# Designing a minibinder for the pilin FimA

A phenylalanine sits on a strand of FimA, in a greasy stretch with acidic and basic side chains nearby. This is our site on the target, a P pilus assembly protein from Actinomycetes, and facing it is a helical minibinder of 83 residues. All structures and binding effects here are model predictions, not experimental findings.

Target sequence: MALTISASGTQAATINTEHTLTTLTGPKTFTLHVDCNAMSHGSGTADELELRIKANVLSGGTERVVYFALFTGAQDIPIKISLPVPVPQTATVTLKQTAGTGRSFPWAITTPD

Starting binder: VNYNYSKDWLSERIMYLALQGDESNLKEIIEMMEALAKKDRKLAKRAIQVILSEFDLSERMMEEMKKLYKRLFGEDFDSKYFQ

A model of the two together, with the target as the first chain:
């Protein structure tokens, strides 16, 4: 069994914009990876970053948050890896920077095969 | 409770428990949020704001999180901040 990259990219964040990184199609389990090395404490306002995965249960159903992570300032361990998220139907993965200077975040979604 | 946990670990654990919506976790969420606030007050404040504005909480959990917010930050929670 090996991990497969399901999607990847680099997201340039606009402050307070919830950027869709990708959508996911199940039934599969997915893990989000984000490189937060660009985050800093800044001179006045520390960077703040929010990661969300929103999933539904049935096709066409309402997507609701099933994974949330929040980070502030410079990150001692810059590669952030989510808990595995089982997705029965669909999900949307988002990145929102809520403070600081907009940074660029490399990201990837992996799934076991 | 091991209060030497990192702020990132505390934040991720709090958000995980809050997403479960299980009132039996309420005491643990409150204790960890108090520990988080001692390590990074702004992070704790934003975490409660997200929980109150975006998570599906029972009425009791909502009330207790609002009380905690007031206790830790000296202000009432206003959901208009996060629309």
């Amino acid at each position: 069994m090996a991990l497969t990259i399901s999607a990847s990219g680099t997201q340039a964040a606009t402050i307070n914009t919830e950027h869709t990184l990708t959508t996911l199609t199940g039934p599969k389990t997915f893990t989000l990876h984000v490189d937060c090395n660009a985050m800093s404490h800044g001179s006045g306002t520390a960077d703040e970053l929010e990661l969300r995965i929103k999933a539904n249960v049935l096709s066409g159903g309402t997507e609701r948050v099933v994974y949330f992570a929040l980070f502030t300032g410079a990150q001692d361990i810059p590669i952030k890896i989510s808990l595995p998220v089982p997705v029965p139907q669909t999900a949307t993965v988002t990145l929102k920077q809520t403070a600081g200077t907009g940074r660029s975040f490399p990201w990837a979604i992996t799934t076991p095969d | 409770v091991n209060y030497n946990y990192s702020k990132d670990w505390l934040s991720e654990r709090i958000m995980y428990l809050a997403l479960q919506g299980d009132e039996s976790n309420l005491k643990e969420i409150i204790e960890m949020m108090e520990a988080l606030a001692k390590k990074d007050r702004k992070l704790a404040k934003r975490a409660i704001q997200v929980i109150l504005s975006e998570f599906d909480l029972s009425e009791r959990m909502m009330e207790e999180m609002k009380k905690l917010y007031k206790r830790l930050f000296g202000e009432d929670f206003d959901s208009k901040y996060f629309q």

That phenylalanine is the target's F68, and the binder's M15, V50 and F55 rest against it. Binder helix 1 also touches target V65 to Y67, F71 and L83, while helix 3 meets L70, T72 and the charged E50 and R52. Each variant makes a few binder substitutions in the best design so far.

## Variant 1: D8Q and L43F

Q: Would D8Q and L43F leave the binder holding the target any differently from the starting design?

A: Yes, it is predicted to bind more strongly. In helix 1, D8 forms a salt bridge with target K80. Q8 gives that up, stays against F71 and hydrogen-bonds to the backbone of target L70 and T72. In helix 3, the larger F43 keeps the leucine's contacts with L70 and T72 and adds F71. Either change could explain the gain, and both carry forward.

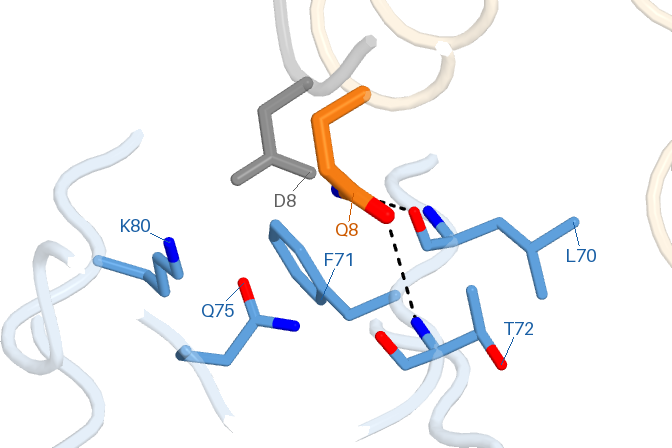
D8Q near target L70, F71, T72 and K80, with the old side chain gray, the new one orange and target residues blue. Dashes in these pictures mark polar contacts in a single prediction; the text goes by what most predictions agree on, which may be fewer bonds.

## Variant 2: Y16R and F55W

Q: Are Y16R and F55W likely to harm binding?

A: Yes, the predicted harm is large. Y16 in helix 1 lies against target L83, which R16 only grazes. The loop's W55 keeps the phenylalanine's contact with target F68 and adds V65, but binder L19 loses Y67. A charged group may be a poor cover for leucine, or tryptophan may crowd its neighbors.

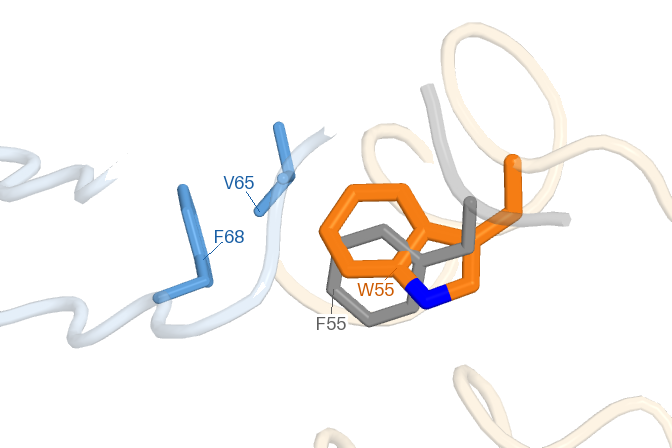
F55W beside target V65 and F68.

## Variant 3: V1S and Y5R

Q: How is binding affected by V1S and Y5R?

A: Positively, in the model. Neither the N-terminal V1 nor Y5 in helix 1 has a lasting target contact. Now the backbone of S1 hydrogen-bonds to target D76, and R5 leans on I77. Binder K7 slips off T72, but engaging this acidic target loop seems to outweigh that. Both substitutions stay.

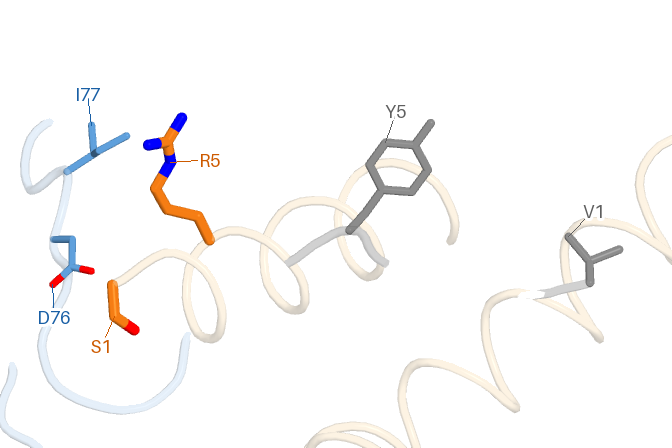
V1S and Y5R near target D76 and I77, with the old binder laid onto the new pose.

## Variant 4: K42R and R46Q

Q: Would swapping the best design so far for the K42R, R46Q variant improve our hit?

A: No, it is a large predicted setback. Both positions lie in helix 3. R42 preserves the lysine's salt bridge to target E48, whereas Q46 reduces the arginine's salt bridge with target E50 to a hydrogen bond. Losing that charge pair is the likelier cause, even though R46 sits near the target's positive R52 and K96.

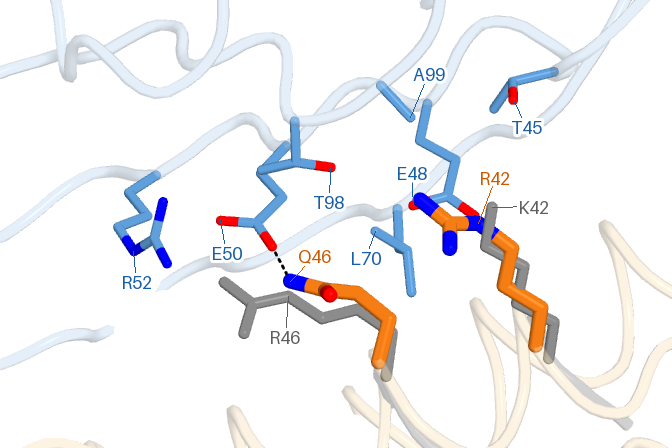
K42R and R46Q facing target E48, E50, R52 and L70.

## Variant 5: S1Q and L19F

Q: Is the S1Q, L19F variant a stronger binder than the best design so far?

A: No, it is predicted to be far weaker. Q1 loses the bond to target D76. In helix 1, L19 fits against target V65, V66 and Y67, while F19 meets V57, R64 and V66. The binder shifts, gaining some helix 1 contacts but pulling Y16 off target L83 and F43 off F71 and T72. The ring may be too bulky here.

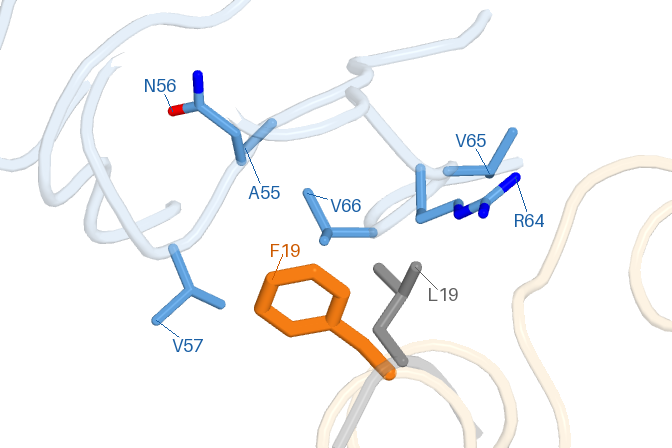
L19F near target V57, R64, V65 and V66, with the old binder laid onto the new pose.

## Variant 6: L19K, R46E and D56A

Q: Would L19K, R46E and D56A change how well the binder holds on?

A: Yes, predicted binding is much weaker. The model cannot place this variant confidently, so only the old contacts offer clues. L19K puts a charge where leucine meets target V65 to Y67, R46E reverses the charge facing target E50, and D56A removes the loop's acidic partner for target R64. Any of these could hurt.

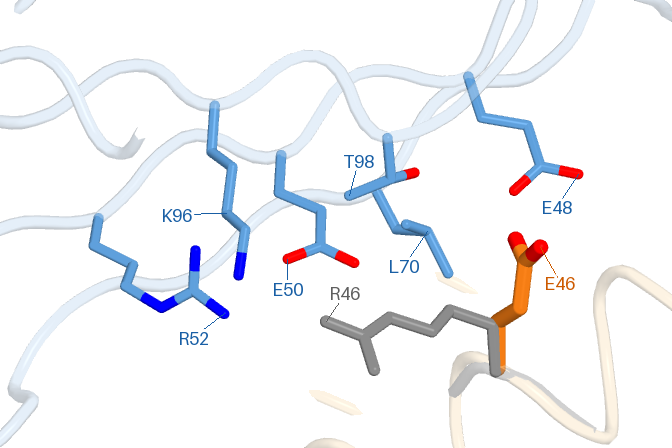
R46E near target E48, E50 and R52, with the variant laid onto the earlier design's pose.

## Variant 7: E54Q and Q83M

Q: Should we expect E54Q and Q83M to be harmful?

A: Yes, the model expects severe harm. E54 in helix 3 pairs with target R52, and neutral Q54 manages only a hydrogen bond. Binder R46 takes over target E48 from K42, while Y16 loses L83 and F43 loses F71. Binder position 83 has no lasting contact before or after, so suspicion falls on the missing charge.

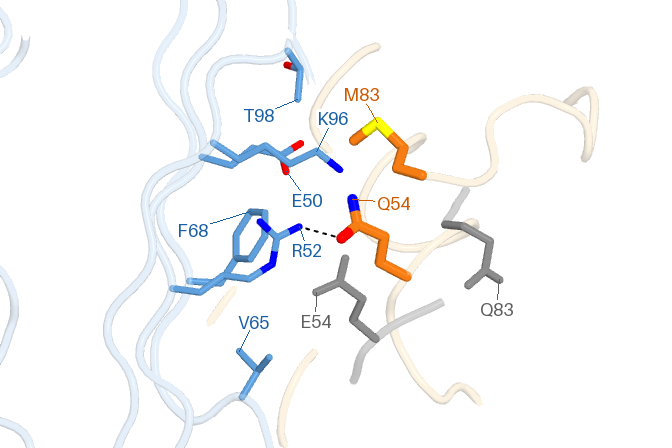
E54Q and Q83M, shown with target R52, F68 and K96.

## Variant 8: Q8M and E54Y

Q: What do Q8M and E54Y do to binding?

A: They lower it sharply in the prediction. M8 lies on target F71 as Q8 does, though it has no amide for hydrogen bonding. Y54 only brushes target R52 and K96, so the salt bridge is gone, and binder K42 again loses E48. This fits a need for acid at position 54, without clearing M8.

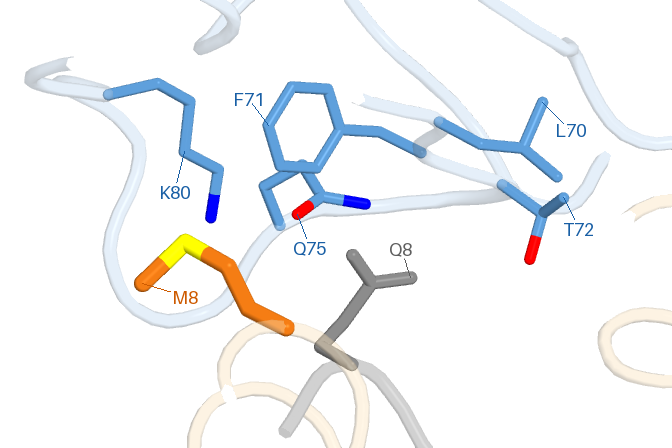
Q8M beside target L70, F71 and T72.

## Variant 9: Y16D, F43Q and R46F

Q: Would moving to the Y16D, F43Q, R46F variant give us a better hit?

A: No, the computed result is a major setback. D16 abandons target L83. Q43 hydrogen-bonds to the backbone of L70 and T72 but leaves F71. F46 spreads across target E48 to E50, L70 and F71, with no charge to offer. The binder shifts, and its salt bridges to E48 and R64 also break. The new contacts apparently cannot replace the old ones.

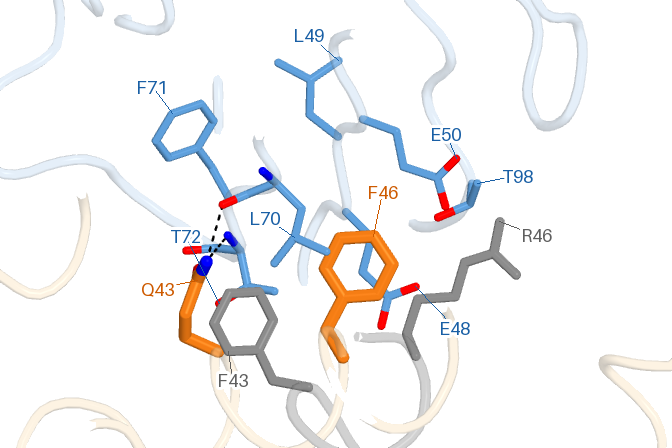
F43Q and R46F against target E48, E50, L70, F71 and T72.

## Variant 10: Q8E, L19P and V50I

Q: Does the Q8E, L19P, V50I variant bind more tightly than the best design so far?

A: No, it is modelled as much weaker. E8 still touches target F71, and I50 in helix 3 still touches F68. P19, however, loses the leucine's hold on target V65 to Y67. Proline also lacks the backbone NH that a helix relies on, making it the leading suspect.

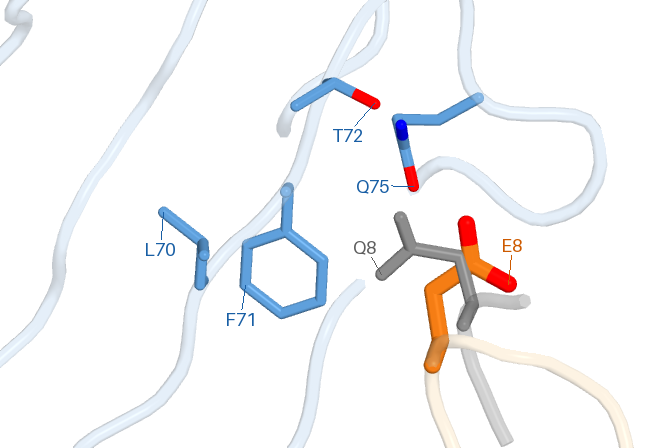
Q8E next to target L70, F71, T72 and Q75.

## Variant 11: N4A and R46E

Q: Would N4A and R46E make any difference to the binder's grip?

A: Yes, the predicted grip is far weaker. N4 in helix 1 only skims target H41 and A74, so alanine removes little visible contact. E46 forfeits the salt bridge to target E50 and the contact with L70, and puts a negative charge near E48. Repulsion in place of attraction is the natural reading.

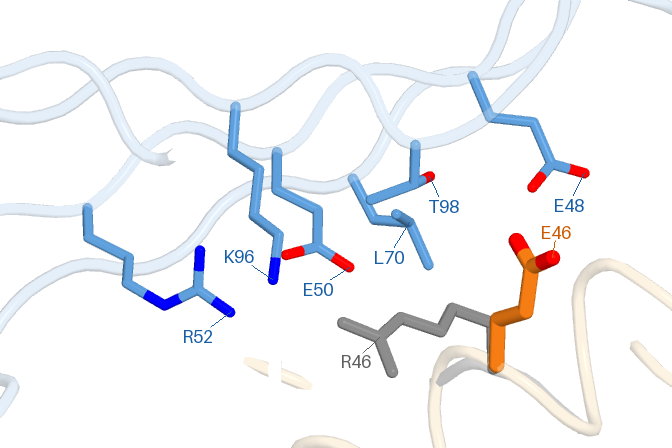
R46E among target E48, E50, R52 and L70.

## Variant 12: Y16F and E54Y

Q: Are Y16F and E54Y likely to damage binding?

A: Yes, heavily, according to the model. F16 sheds only a hydroxyl and stays on target L83. Y54 now settles on target F68 without pairing with R52, and binder K42 again loses E48. With so mild a change at position 16, the lost acid looks responsible.

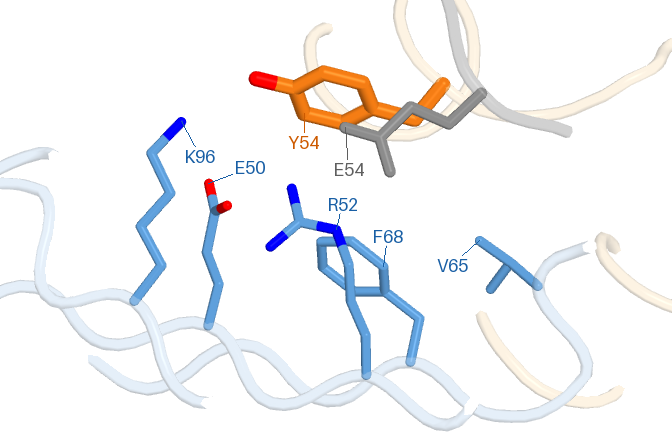
E54Y near target R52 and F68.

## Variant 13: S1D and E12R

Q: How does binding respond to S1D and E12R?

A: It hardly changes in the prediction. D1 keeps the backbone hydrogen bond to target D76, and position 12 in helix 1 only grazes F71 with either charge. Binder R5 gains a salt bridge to D76, and Q8 gains hydrogen bonds to T72 and Q75. The contacts don't explain why no benefit follows, and neither substitution is kept.

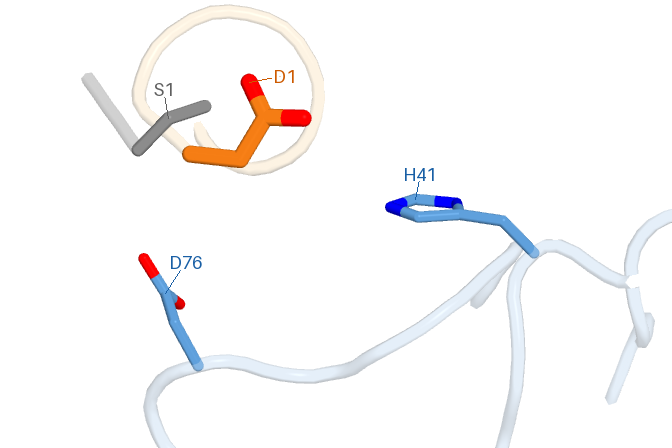
S1D near target H41 and D76.

## Variant 14: S11A, K42R and F82Y

Q: Would trading the best design so far for the S11A, K42R, F82Y variant improve our hit?

A: Yes, it is a predicted improvement. Like the serine, A11 only brushes target L70, though alanine generally stabilizes helices. R42 maintains the salt bridge to E48, and Y82 in the tail just reaches R52. Binder Q8 and Q83 gain hydrogen bonds to target T72 and K96, while R46 leaves L70.

No single substitution can claim the gain, and all three carry forward. Since R42 is acceptable here, R46Q looks more clearly at fault in variant 4.

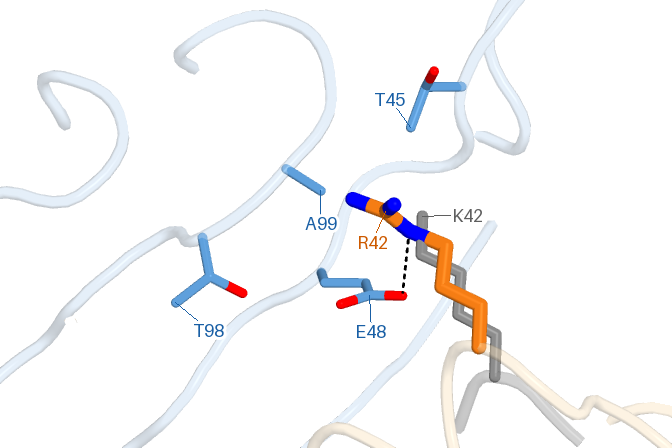
K42R beside target T45, E48, T98 and A99.

## Variant 15: K7L, D40N and D56E

Q: Is the K7L, D40N, D56E variant the stronger binder?

A: Yes, it is predicted to be stronger. Position 7 in helix 1 and position 40 in a loop scarcely touch target T72 before or after. The longer E56 keeps the salt bridge to target R64 and also lies against it. Binder N4 now hydrogen-bonds to the backbone of D76, and Q8 rests on Q75, so helix 1 may be better seated. All three are kept.

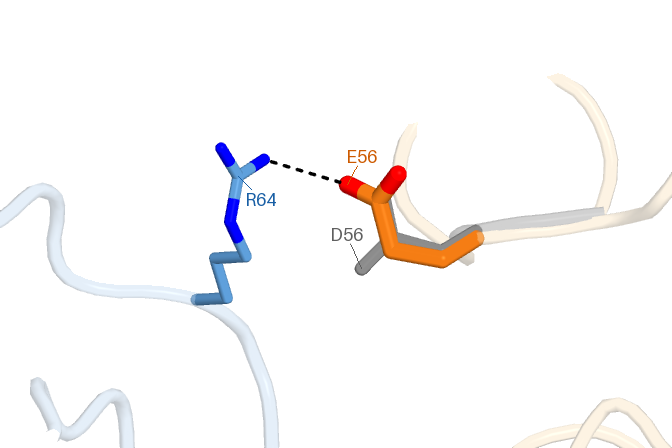
D56E beside target R64.

## Variant 16: S1K and F43H

Q: Would S1K and F43H alter binding relative to the best design so far?

A: Yes, the model has it binding more weakly. K1 loses the bond to target D76. H43 touches L70, F71 and T72 as phenylalanine does, but its more polar ring may suit them less. Binder N4 and Q8 also lose hydrogen bonds to the backbone of D76, L70 and T72, suggesting that helix 1 loosens.

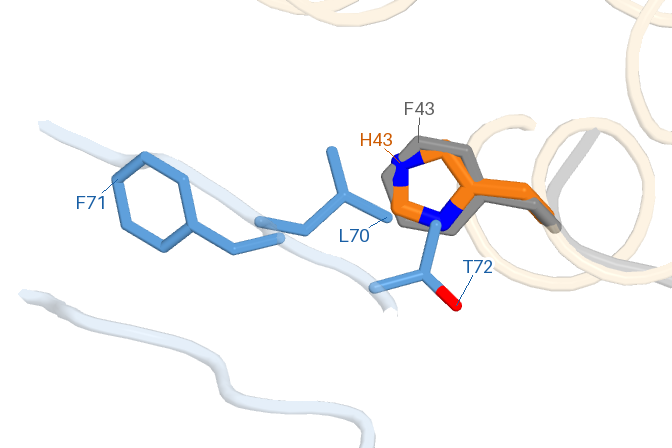
F43H against target L70, F71 and T72.

## Variant 17: E56D and K80A

Q: Are E56D and K80A likely to hurt?

A: No, they are predicted to be about neutral. D56 gives up the extra packing against target R64 but keeps the salt bridge, and binder position 80 has no lasting contact either way. Charge seems to matter more than length at position 56. The best design so far stands.

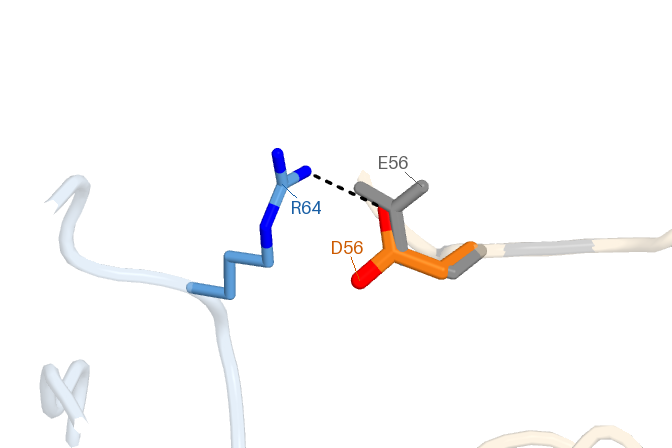
E56D next to target R64.

## Variant 18: R46M and V50E

Q: How is binding affected by R46M and V50E?

A: Very negatively, the model predicts. M46 touches target E48 and E50 but cannot form a salt bridge. The binder's new E50 stays on F68 and pairs with target R52, yet sits close to the target's own E50. Binder Q83 also loses K96. Adding an acid here while removing its neighbor's positive charge plausibly costs more than the new pairing returns.

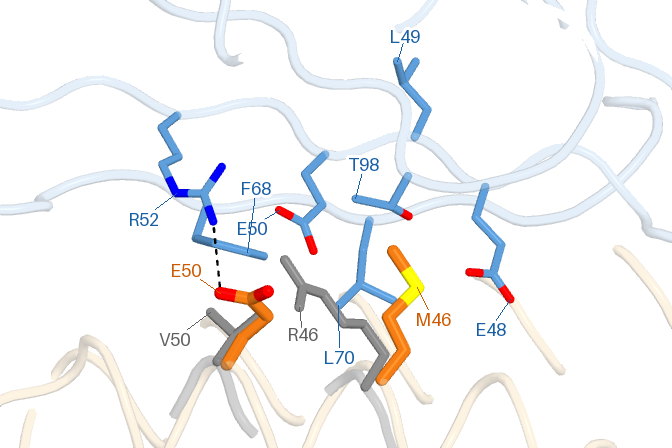
R46M and V50E facing target E48, E50, R52 and F68.

## What this target wants

The best design overall is variant 15, which has a confidently modelled interface and is predicted to bind far better than the start.

Final binder: SNYNRSLQWLAERIMYLALQGDESNLKEIIEMMEALAKKNRRFAKRAIQVILSEFELSERMMEEMKKLYKRLFGEDFDSKYYQ

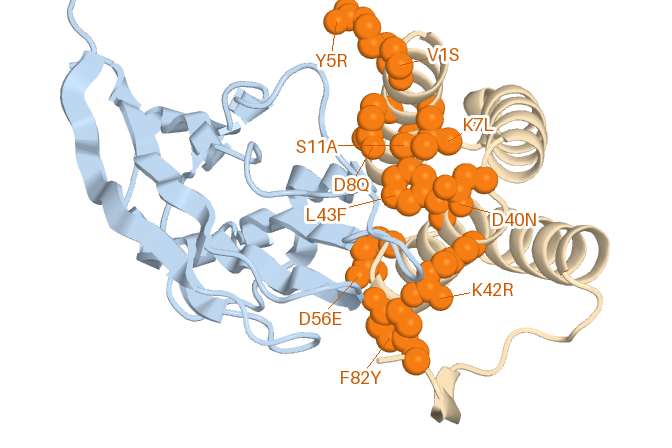
The final complex, with the target pale blue, the binder pale orange and side chains that differ from the start as orange spheres.

Because substitutions came in groups, these preferences are inferences. The predictions favor a hydrophobic center: binder M15, V50 and F55 on target F68, L19 on V65 and Y67, Y16 on L83, and F43 across L70 to T72.

Around it, they favor matched charges. Binder R46 facing target E50 and binder E54 facing R52 have the best support, since every variant replacing either is predicted to bind far worse. Position 42 suits a base for target E48, and position 56 suits either acid for R64. At the N-terminal end, the favored design uses Q8 to hydrogen-bond with the backbone of target L70 and T72, while S1, N4 and R5 engage D76.

The predictions argue against removing the charge at 46 or 54, even for extra packing. They also caution against a ring, a charge or proline at 19, a charge at 16, an acid at 50, polar replacements at 43 and long side chains at position 1.